# Side-chain substitutions in a minibinder against an HxlR-type helix-turn-helix protein

A binder at this site has to cover a chemically mixed surface, where arginines, a lysine and a glutamate lie among aromatic rings and a proline-rich loop. Burying the nonpolar groups is favorable, but stripping water from the charged ones is costly unless they find partners. The target is a bacterial HTH hxlR-type domain-containing protein, and the binder is a helical protein of 68 residues. All structures and binding effects described here come from computation, not experiment.

Target sequence: MTKKLDYEYCKAAPMLEWMGNKWALVVLLKVSENEPVRFNELYRTIPAISEKVLSQVLRQLYTDGILDRQLYPDVPPRVEYSVSDFGKTLLPHVKALINWGRENFDQIMSNRQKNQN

Starting binder sequence: PLFSSPEELEDYKREMRAMLYGFSDDPDDREVLKSSFRVILALAENGNPDAKEFLREMRGFRDAFLNQ

Backbone model:
């Protein structure tokens, strides 16, 4: 339970906590596109992300039950990620939000330029 | 030999780093990391310079896992 946001009556608080990482939604969408997906494959599809940030985002999505994780103790080891049944209920909402962002990119940039000049 | 190319060793190192960064408290990951460090150690002892460098980079993590 987070003390900073005073969300004790807000049941959205767990989601808001991980969405604070700018990569969280991108990582979730990239997993959904090629599941099951290995860490190395996922890392190569998101060129600006660091290994550390990707791993931490995956941990958070796994901890909240949005992703499933399977460790294969091979040599070398493999970890595969997929969207859980619970996470699949989130995907349509994430896709809608991202699509809104894409559809309104020009308006956002225009408003931003106008208010900075 | 487990790693016949630099690319295979780079993938191994990346998997280990990913586990260390996000899942070092997971018991199953910890066991895999212990065995993986032993594999890398064997490569370094047999003269693999990338394995030697990796062990040097990861010496703090290595000690935490191999001394448990």
């Amino acid at each position: 339970m987070t003390k900073k946001l005073d969300y004790e009556y807000c049941k959205a608080a767990p989601m808001l906590e991980w969405m604070g990482n700018k990569w969280a939604l991108v990582v979730l969408l990239k997993v959904s596109e090629n599941e099951p997906v290995r860490f190395n494959e996922l890392y190569r599809t998101i060129p600006a992300i660091s290994e550390k940030v990707l791993s931490q985002v995956l941990r958070q999505l796994y901890t909240d039950g949005i992703l499933d994780r399977q460790l294969y103790p091979d040599v070398p080891p493999r970890v595969e990620y997929s969207v859980s049944d619970f996470g699949k209920t989130l995907l349509p909402h994430v896709k809608a939000l991202i699509n809104w962002g894409r559809e309104n990119f020009d308006q956002i940039m225009s408003n931003r330029q106008k208010n900075q000049n | 030999p487990l790693f016949s190319s630099p690319e295979e060793l780079e993938d191994y190192k990346r998997e280990m780093r990913a586990m260390l960064y996000g899942f070092s408290d997971d018991p199953d990951d910890r066991e895999v990391l212990k065995s993986s460090f032993r594999v890398i150690l064997a490569l370094a002892e047999n003269g693999n310079p990338d394995a030697k460098e990796f062990l040097r980079e990861m010496r703090g993590f290595r000690d935490a896992f191999l001394n448990q």

Each design makes substitutions in the template, meaning the best binder so far, and is compared with it.

## 1. L2V, D29E and V32S

In the starting binder, L2 touches target V75, D29 forms a salt bridge with target R69, and V32 lies against target L71, P73 and P77. With the three substitutions, computed binding goes down sharply, and the model finds no reliable placement for the binder. A polar serine plausibly suits that nonpolar patch poorly, but its effect cannot be separated from the others.

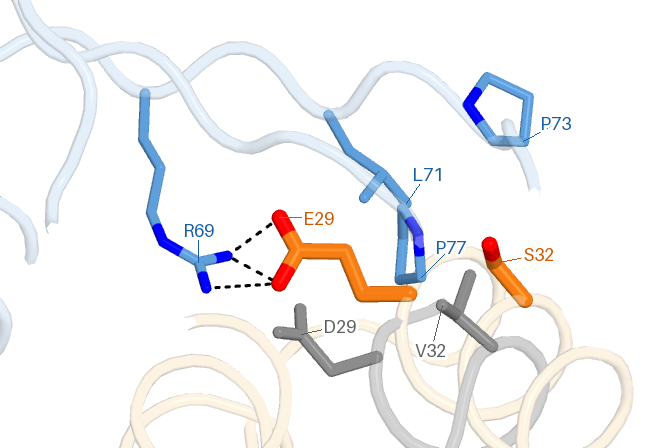
V32S and D29E near target R69, L71, P73 and P77, with old side chains gray, new ones orange and target residues blue. Here and below, any dashes link polar atoms that lie close in one sampled model; the discussion ignores those that don't recur across predictions.

## 2. E15F, A18G and F23N

Binder E15 touches target N40 and hydrogen-bonds to the backbone of target V79. A18 meets target F39 and S55, while F23 rests against target R59, Y62 and R69. This design is far less likely to bind, by the model, and its position is uncertain. It gives up both a polar side chain and an interface ring, and no one substitution can be blamed.

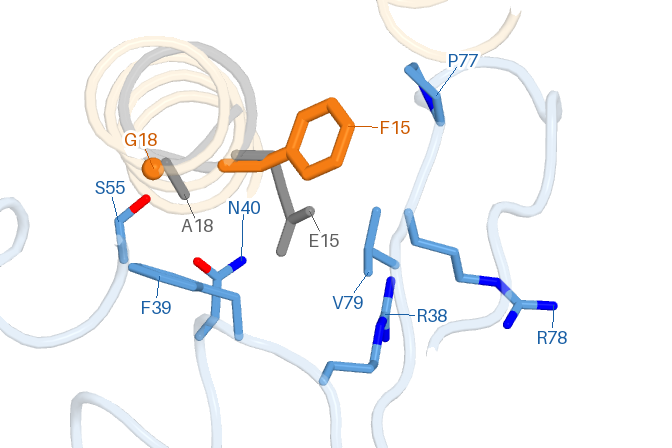
E15F and A18G beside target F39, N40, S55 and V79.

## 3. R17M

R17, in the binder's first helix, forms a salt bridge with target E51. With methionine there, the modelled interface deteriorates. M17 makes no lasting contact, although binder M16 now reaches target P77. The lost charge pair is the likely cause.

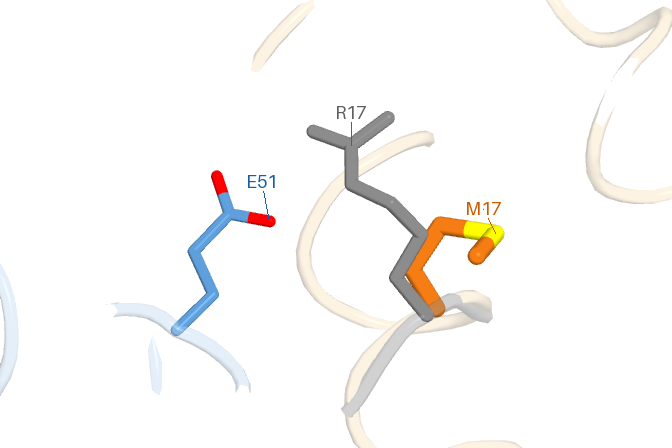
R17M near target E51.

## 4. D29I

Isoleucine replaces the aspartate in the binder's second helix that pairs with target R69. Computed binding goes down. I29 lies against target R69 and L71, binder D26 takes over the salt bridge, and binder L2 leaves target V75. Nonpolar contact and a relocated charge pair apparently fail to replace the original arrangement.

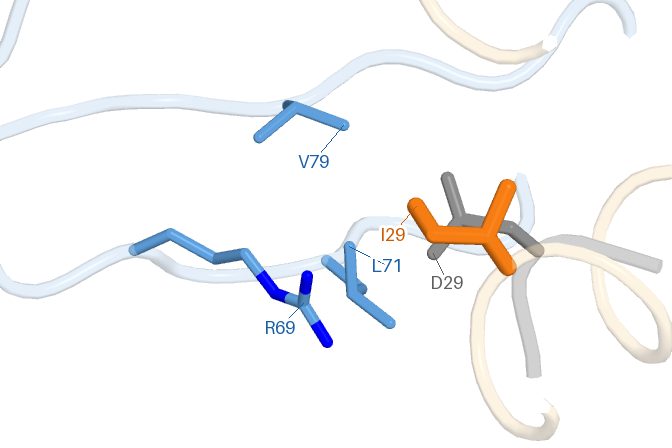
D29I with target R69, L71 and V79.

## 5. F23Y

This substitution adds a hydroxyl to the binder loop residue that sits against target R59, Y62 and R69. The modelled interface deteriorates severely. Y23 keeps the same neighbors, and binder E15 gains a hydrogen bond to target N40, so the contacts do not explain the loss. The hydroxyl may be crowded or buried without a partner.

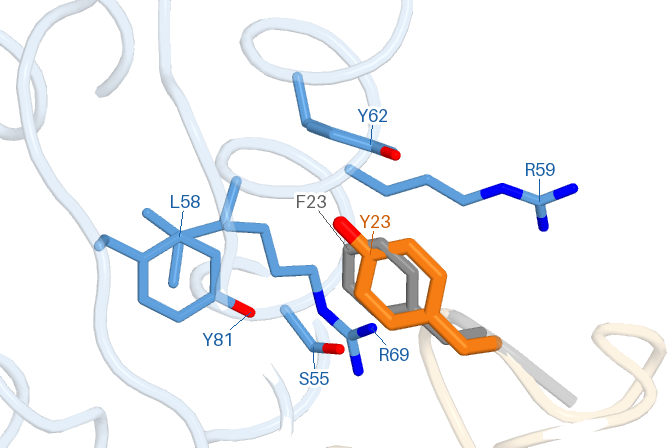
F23Y among target L58, R59, Y62, R69 and Y81.

## 6. Y21L, D25S and V39T

Binder Y21 covers target E51 and K52, D25 pairs with target R59, and V39 touches target V75. By the model, the substituted design is less likely to bind. L21 retains only K52, S25 just grazes R59, and T39 stays against V75. Reduced coverage or the missing salt bridge could each be responsible.

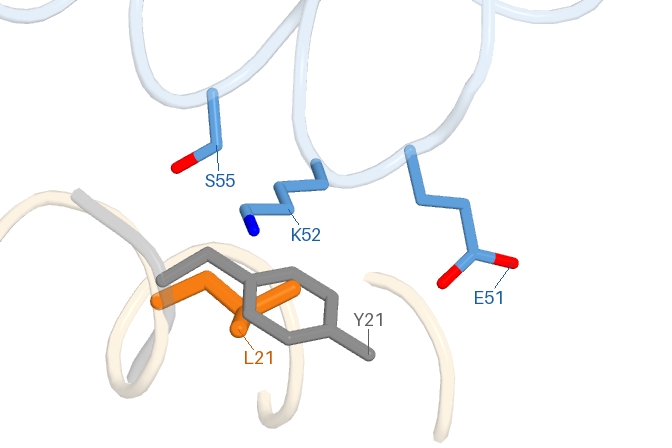
Y21L beside target E51, K52 and S55.

## 7. A18G

Binder A18 touches target F39 and hydrogen-bonds through its backbone to target S55. When its methyl group is removed, computed binding goes up, and this design becomes the template.

G18 keeps the hydrogen bond and gives up F39. Binder M19 now reaches target V79, F23 reaches target L58, and E15 hydrogen-bonds to target N40, while L2 leaves target V75. Glycine usually destabilizes a helix, but here it may let the helix settle closer to the target. Its presence in design 2 suggests that the loss there involved the accompanying substitutions.

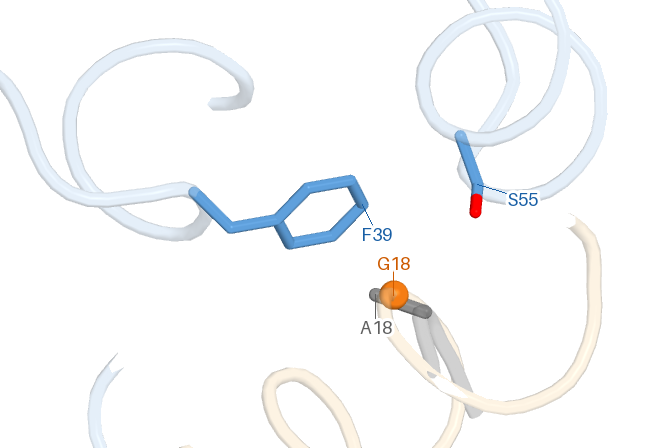
A18G next to target F39 and S55.

## 8. Y12W, Y21N and D29E

Binder Y12 lies across target P76 and P77, Y21 covers target E51 and K52, and D29 pairs with target R69. The modelled interface deteriorates greatly, and the binder shifts. W12 touches only P76, and N21 meets target S55 instead of the charged pair. E29 preserves the salt bridge and adds target L71. Poorer coverage at the two aromatic positions is a plausible cause, though neither is isolated.

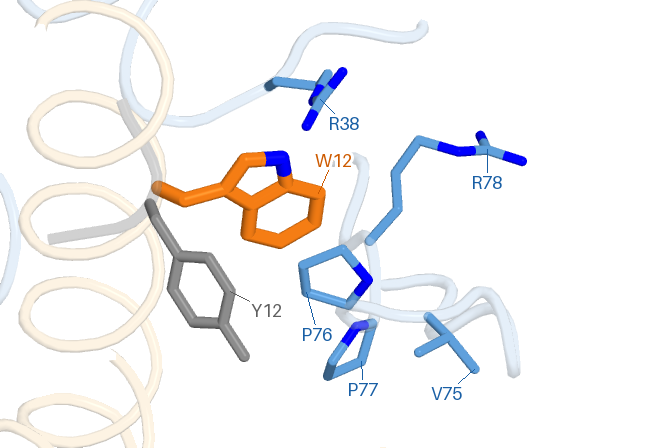
Y12W near target V75, P76 and P77.

## 9. F23E

In the current template, binder F23 is surrounded by target L58, R59, Y62, R69 and Y81. Glutamate makes the design much less likely to bind, by the model. E23 offers just a backbone hydrogen bond to R59, and binder G22 loses its bond to target S55. Despite the arginines, this pocket seems to favor a nonpolar ring over an opposite charge.

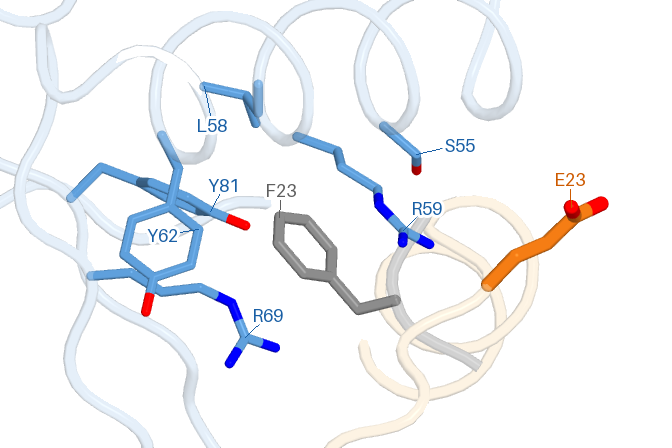
F23E among target L58, R59, Y62, R69 and Y81.

## 10. R14E, E15A and S36K

Binder R14 lies along target F39, N40 and Y43 and pairs with target E51, though it is also close to the like-charged target R44. E15 now pairs with target R38 and hydrogen-bonds to N40, while S36 only brushes target P77. Computed binding drops steeply, with no dependable binding geometry. The substitutions probably break both charge pairs and bring an acid near E51, but their separate costs are unknown.

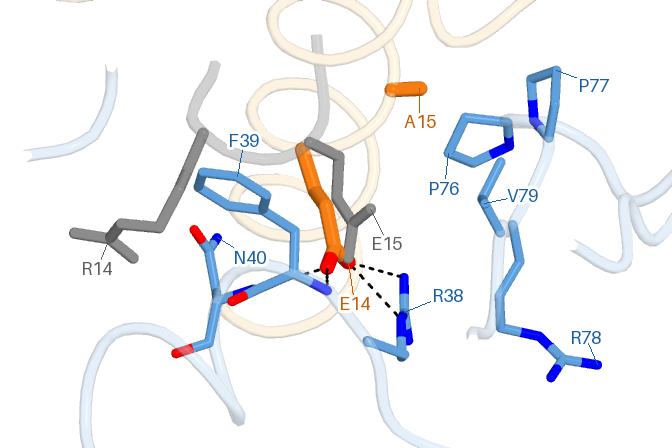
R14E and E15A near target R38, F39 and N40.

## 11. Y12H, G18D and D29S

Binder Y12 rests on target P76 and P77, the G18 backbone bonds to target S55, and D29 pairs with target R69. The modelled interface deteriorates markedly. H12 keeps both prolines, S29 hydrogen-bonds to R69, and D18 touches target F39 and bonds to target S55 and Y81. However, binder G22 loses S55 and F23 loses target L58. Aspartate may wedge the surfaces apart, and the lost salt bridge may add to the cost.

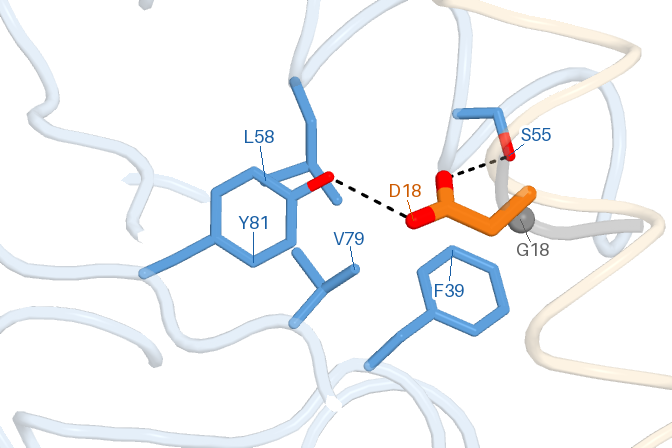
G18D among target F39, S55, L58 and Y81.

## 12. I40M

I40, in the binder's second helix, has no persistent contact with the target. Computed binding is essentially unchanged by methionine, and the template is retained. M40 also stays clear of the target, so this exchange of nonpolar side chains probably has little bearing on the interface.

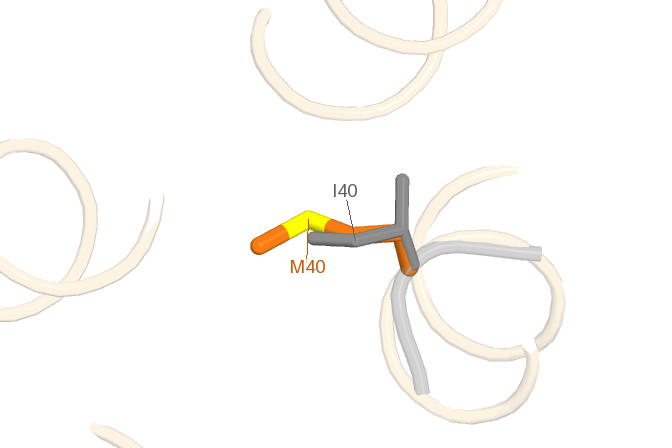
I40M, with no target residue close enough to be drawn.

## 13. E15Q, M19F and D25I

Binder E15 and D25 pair with target R38 and R59, respectively, and M19 fits against target L71, P77 and V79. The design is far less likely to bind, by the model, which cannot place it reliably. Neutralizing the acids may cost their salt bridges, and a rigid ring may not fit where flexible methionine does.

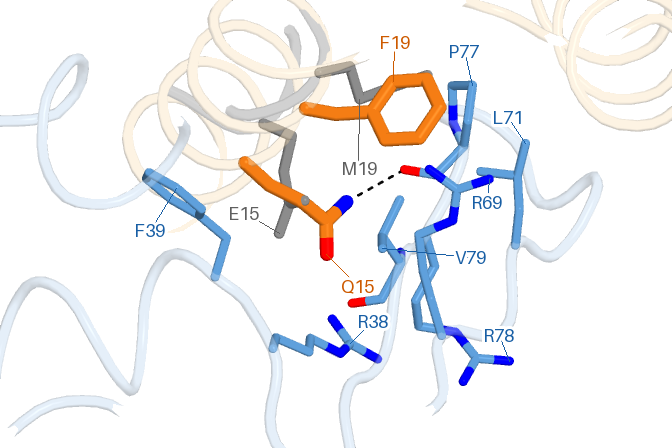
E15Q and M19F near target R38, L71, P77 and V79.

## 14. V39I, P49E and F65I

In this template, none of the three binder residues keeps a consistent target contact. V39 is in the second helix, and P49 and F65 are in the third. The modelled interface improves, and all three substitutions carry forward into the new template.

I39 reaches target V75, while E49 and I65 remain away from the target. The larger side chain may close a small nonpolar gap, but the other substitutions could act through the binder's fold, so the credit is unresolved.

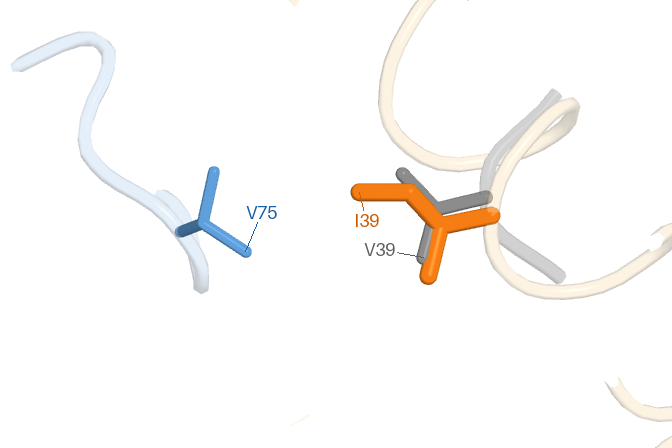
V39I beside target V75.

## 15. D29I

The substitution from design 4 is made in the new template, where binder D29 still pairs with target R69. Computed binding goes down, this time by a large margin. Again I29 touches target R69 and L71 while binder D26 supplies the salt bridge. Binder F23 also loses contact with R69. The repeated result suggests that the acid's location matters as well as its charge.

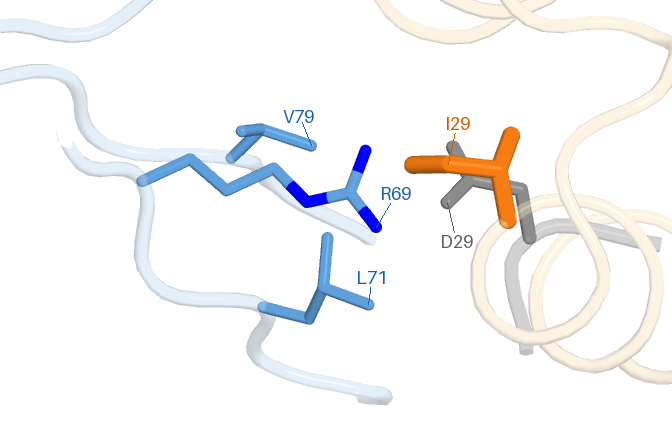
D29I with target R69, L71 and V79.

## 16. G22S

G22, in the loop after the binder's first helix, hydrogen-bonds through its backbone to target S55 and R59. Serine causes the modelled interface to deteriorate sharply. S22 touches both residues but bonds only to R59, and binder F23 loses target Y81. Even a small side chain may crowd this loop or disfavor a backbone shape that glycine adopts easily.

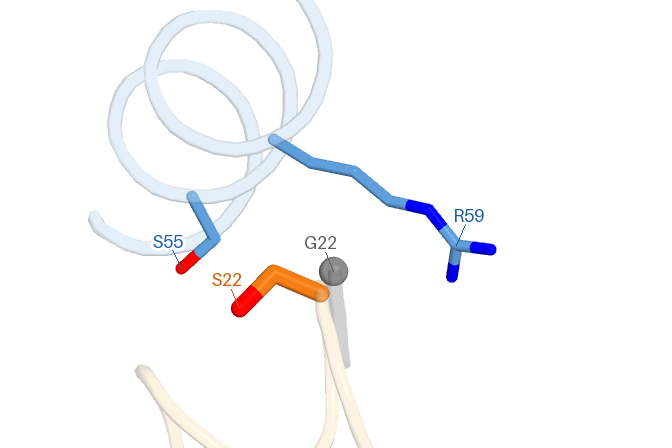
G22S beside target S55 and R59.

## 17. E15Y, R17Q and I39V

Binder E15 engages target R38 and N40, R17 pairs with target E51, and I39 touches target V75. By the model, the resulting design is much less likely to bind, and no trustworthy complex emerges. Removing charges at positions 15 and 17 is the likeliest reason, in keeping with design 3, although shortening residue 39 may contribute.

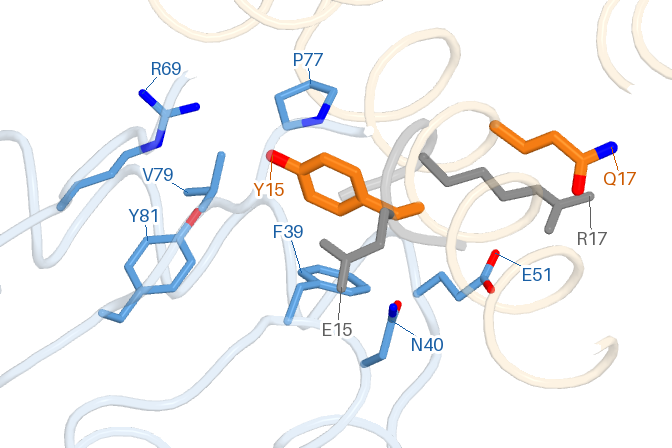
E15Y and R17Q near target F39, N40 and E51.

## 18. G18F, Y21P and G22A

The backbones of binder G18 and G22 bond to target S55, G22 also bonds to target R59, and Y21 covers target E51 and K52. Computed binding falls heavily, and the binder moves. F18 lies against E51 and S55 and keeps its backbone bond, but P21 loses touch with the target and A22 only skims target R69. Added bulk and a helix-disrupting proline probably distort this closely fitted segment.

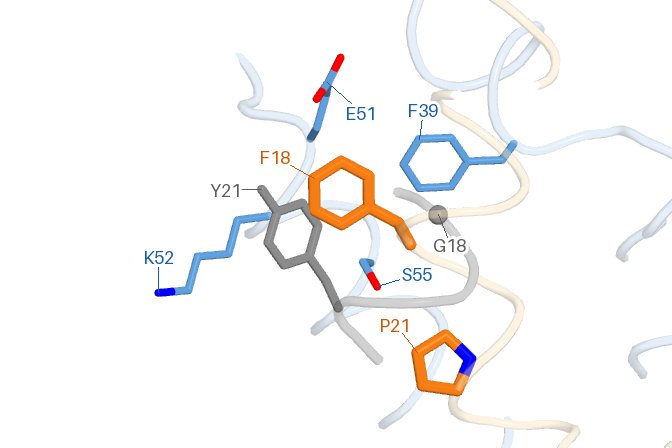
G18F and Y21P near target F39, E51, K52 and S55.

## 19. Y21S

Serine replaces the binder tyrosine that spans target E51 and K52. The modelled interface deteriorates substantially. S21 makes only glancing contact with target S55, and binder E15, R17 and F23 fit less closely against target N40, E51 and Y81, respectively. The ring likely covers the aliphatic parts of the charged side chains and steadies its neighbors, which a hydroxyl alone cannot do.

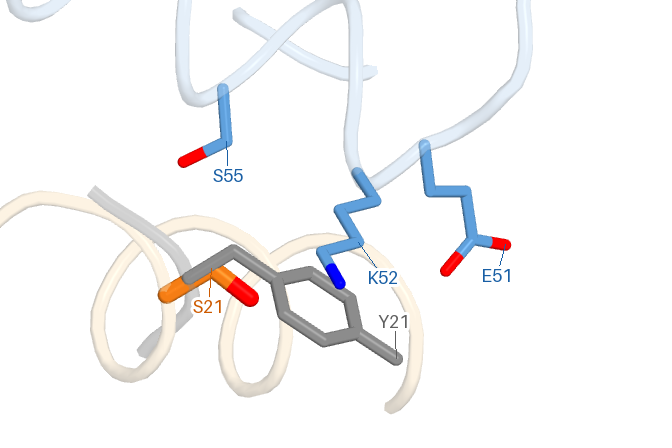
Y21S beside target E51, K52 and S55.

## What the predictions favor

Design 14 is the best overall, carrying A18G, V39I, P49E and F65I. It is more likely to bind than the starting design, by the model, and its interface is predicted with confidence.

Final binder sequence: PLFSSPEELEDYKREMRGMLYGFSDDPDDREVLKSSFRIILALAENGNEDAKEFLREMRGFRDAILNQ

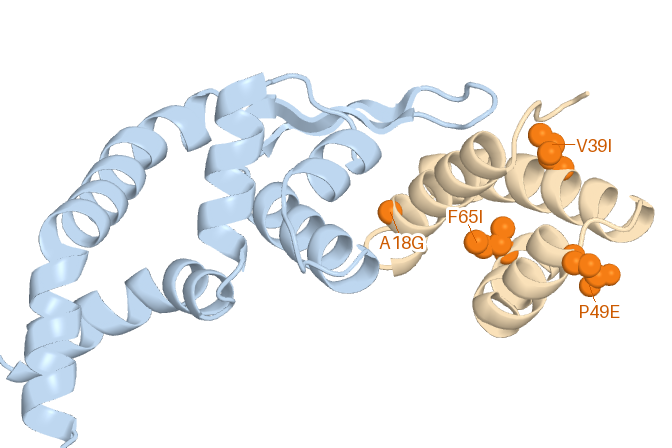
The final complex, with the target pale blue, the binder pale orange and side chains that differ from the start shown as orange spheres.

The predictions favor a close backbone approach to target S55, with glycine at binder positions 18 and 22 and aromatic rings nearby. Tyrosine at 21 covers target E51 and K52, and phenylalanine at 23 fills the pocket formed by target L58, R59, Y62, R69 and Y81. Binder Y12, M19, V32 and I39 cover the target's nonpolar stretch from L71 to V79, although none of these is tested alone.

Complementary charges surround these contacts. Single substitutions support binder R17 opposite target E51 and binder D29 opposite target R69. The pairings of binder R14, E15 and D25 with target E51, R38 and R59, respectively, have support only from combined substitutions, and that of binder D11 with target R44 is untested.

The predictions disfavor side chains at the binder's two interface glycines, a small residue at 21, a hydroxyl or charge at 23, and nonpolar replacements for R17 or D29.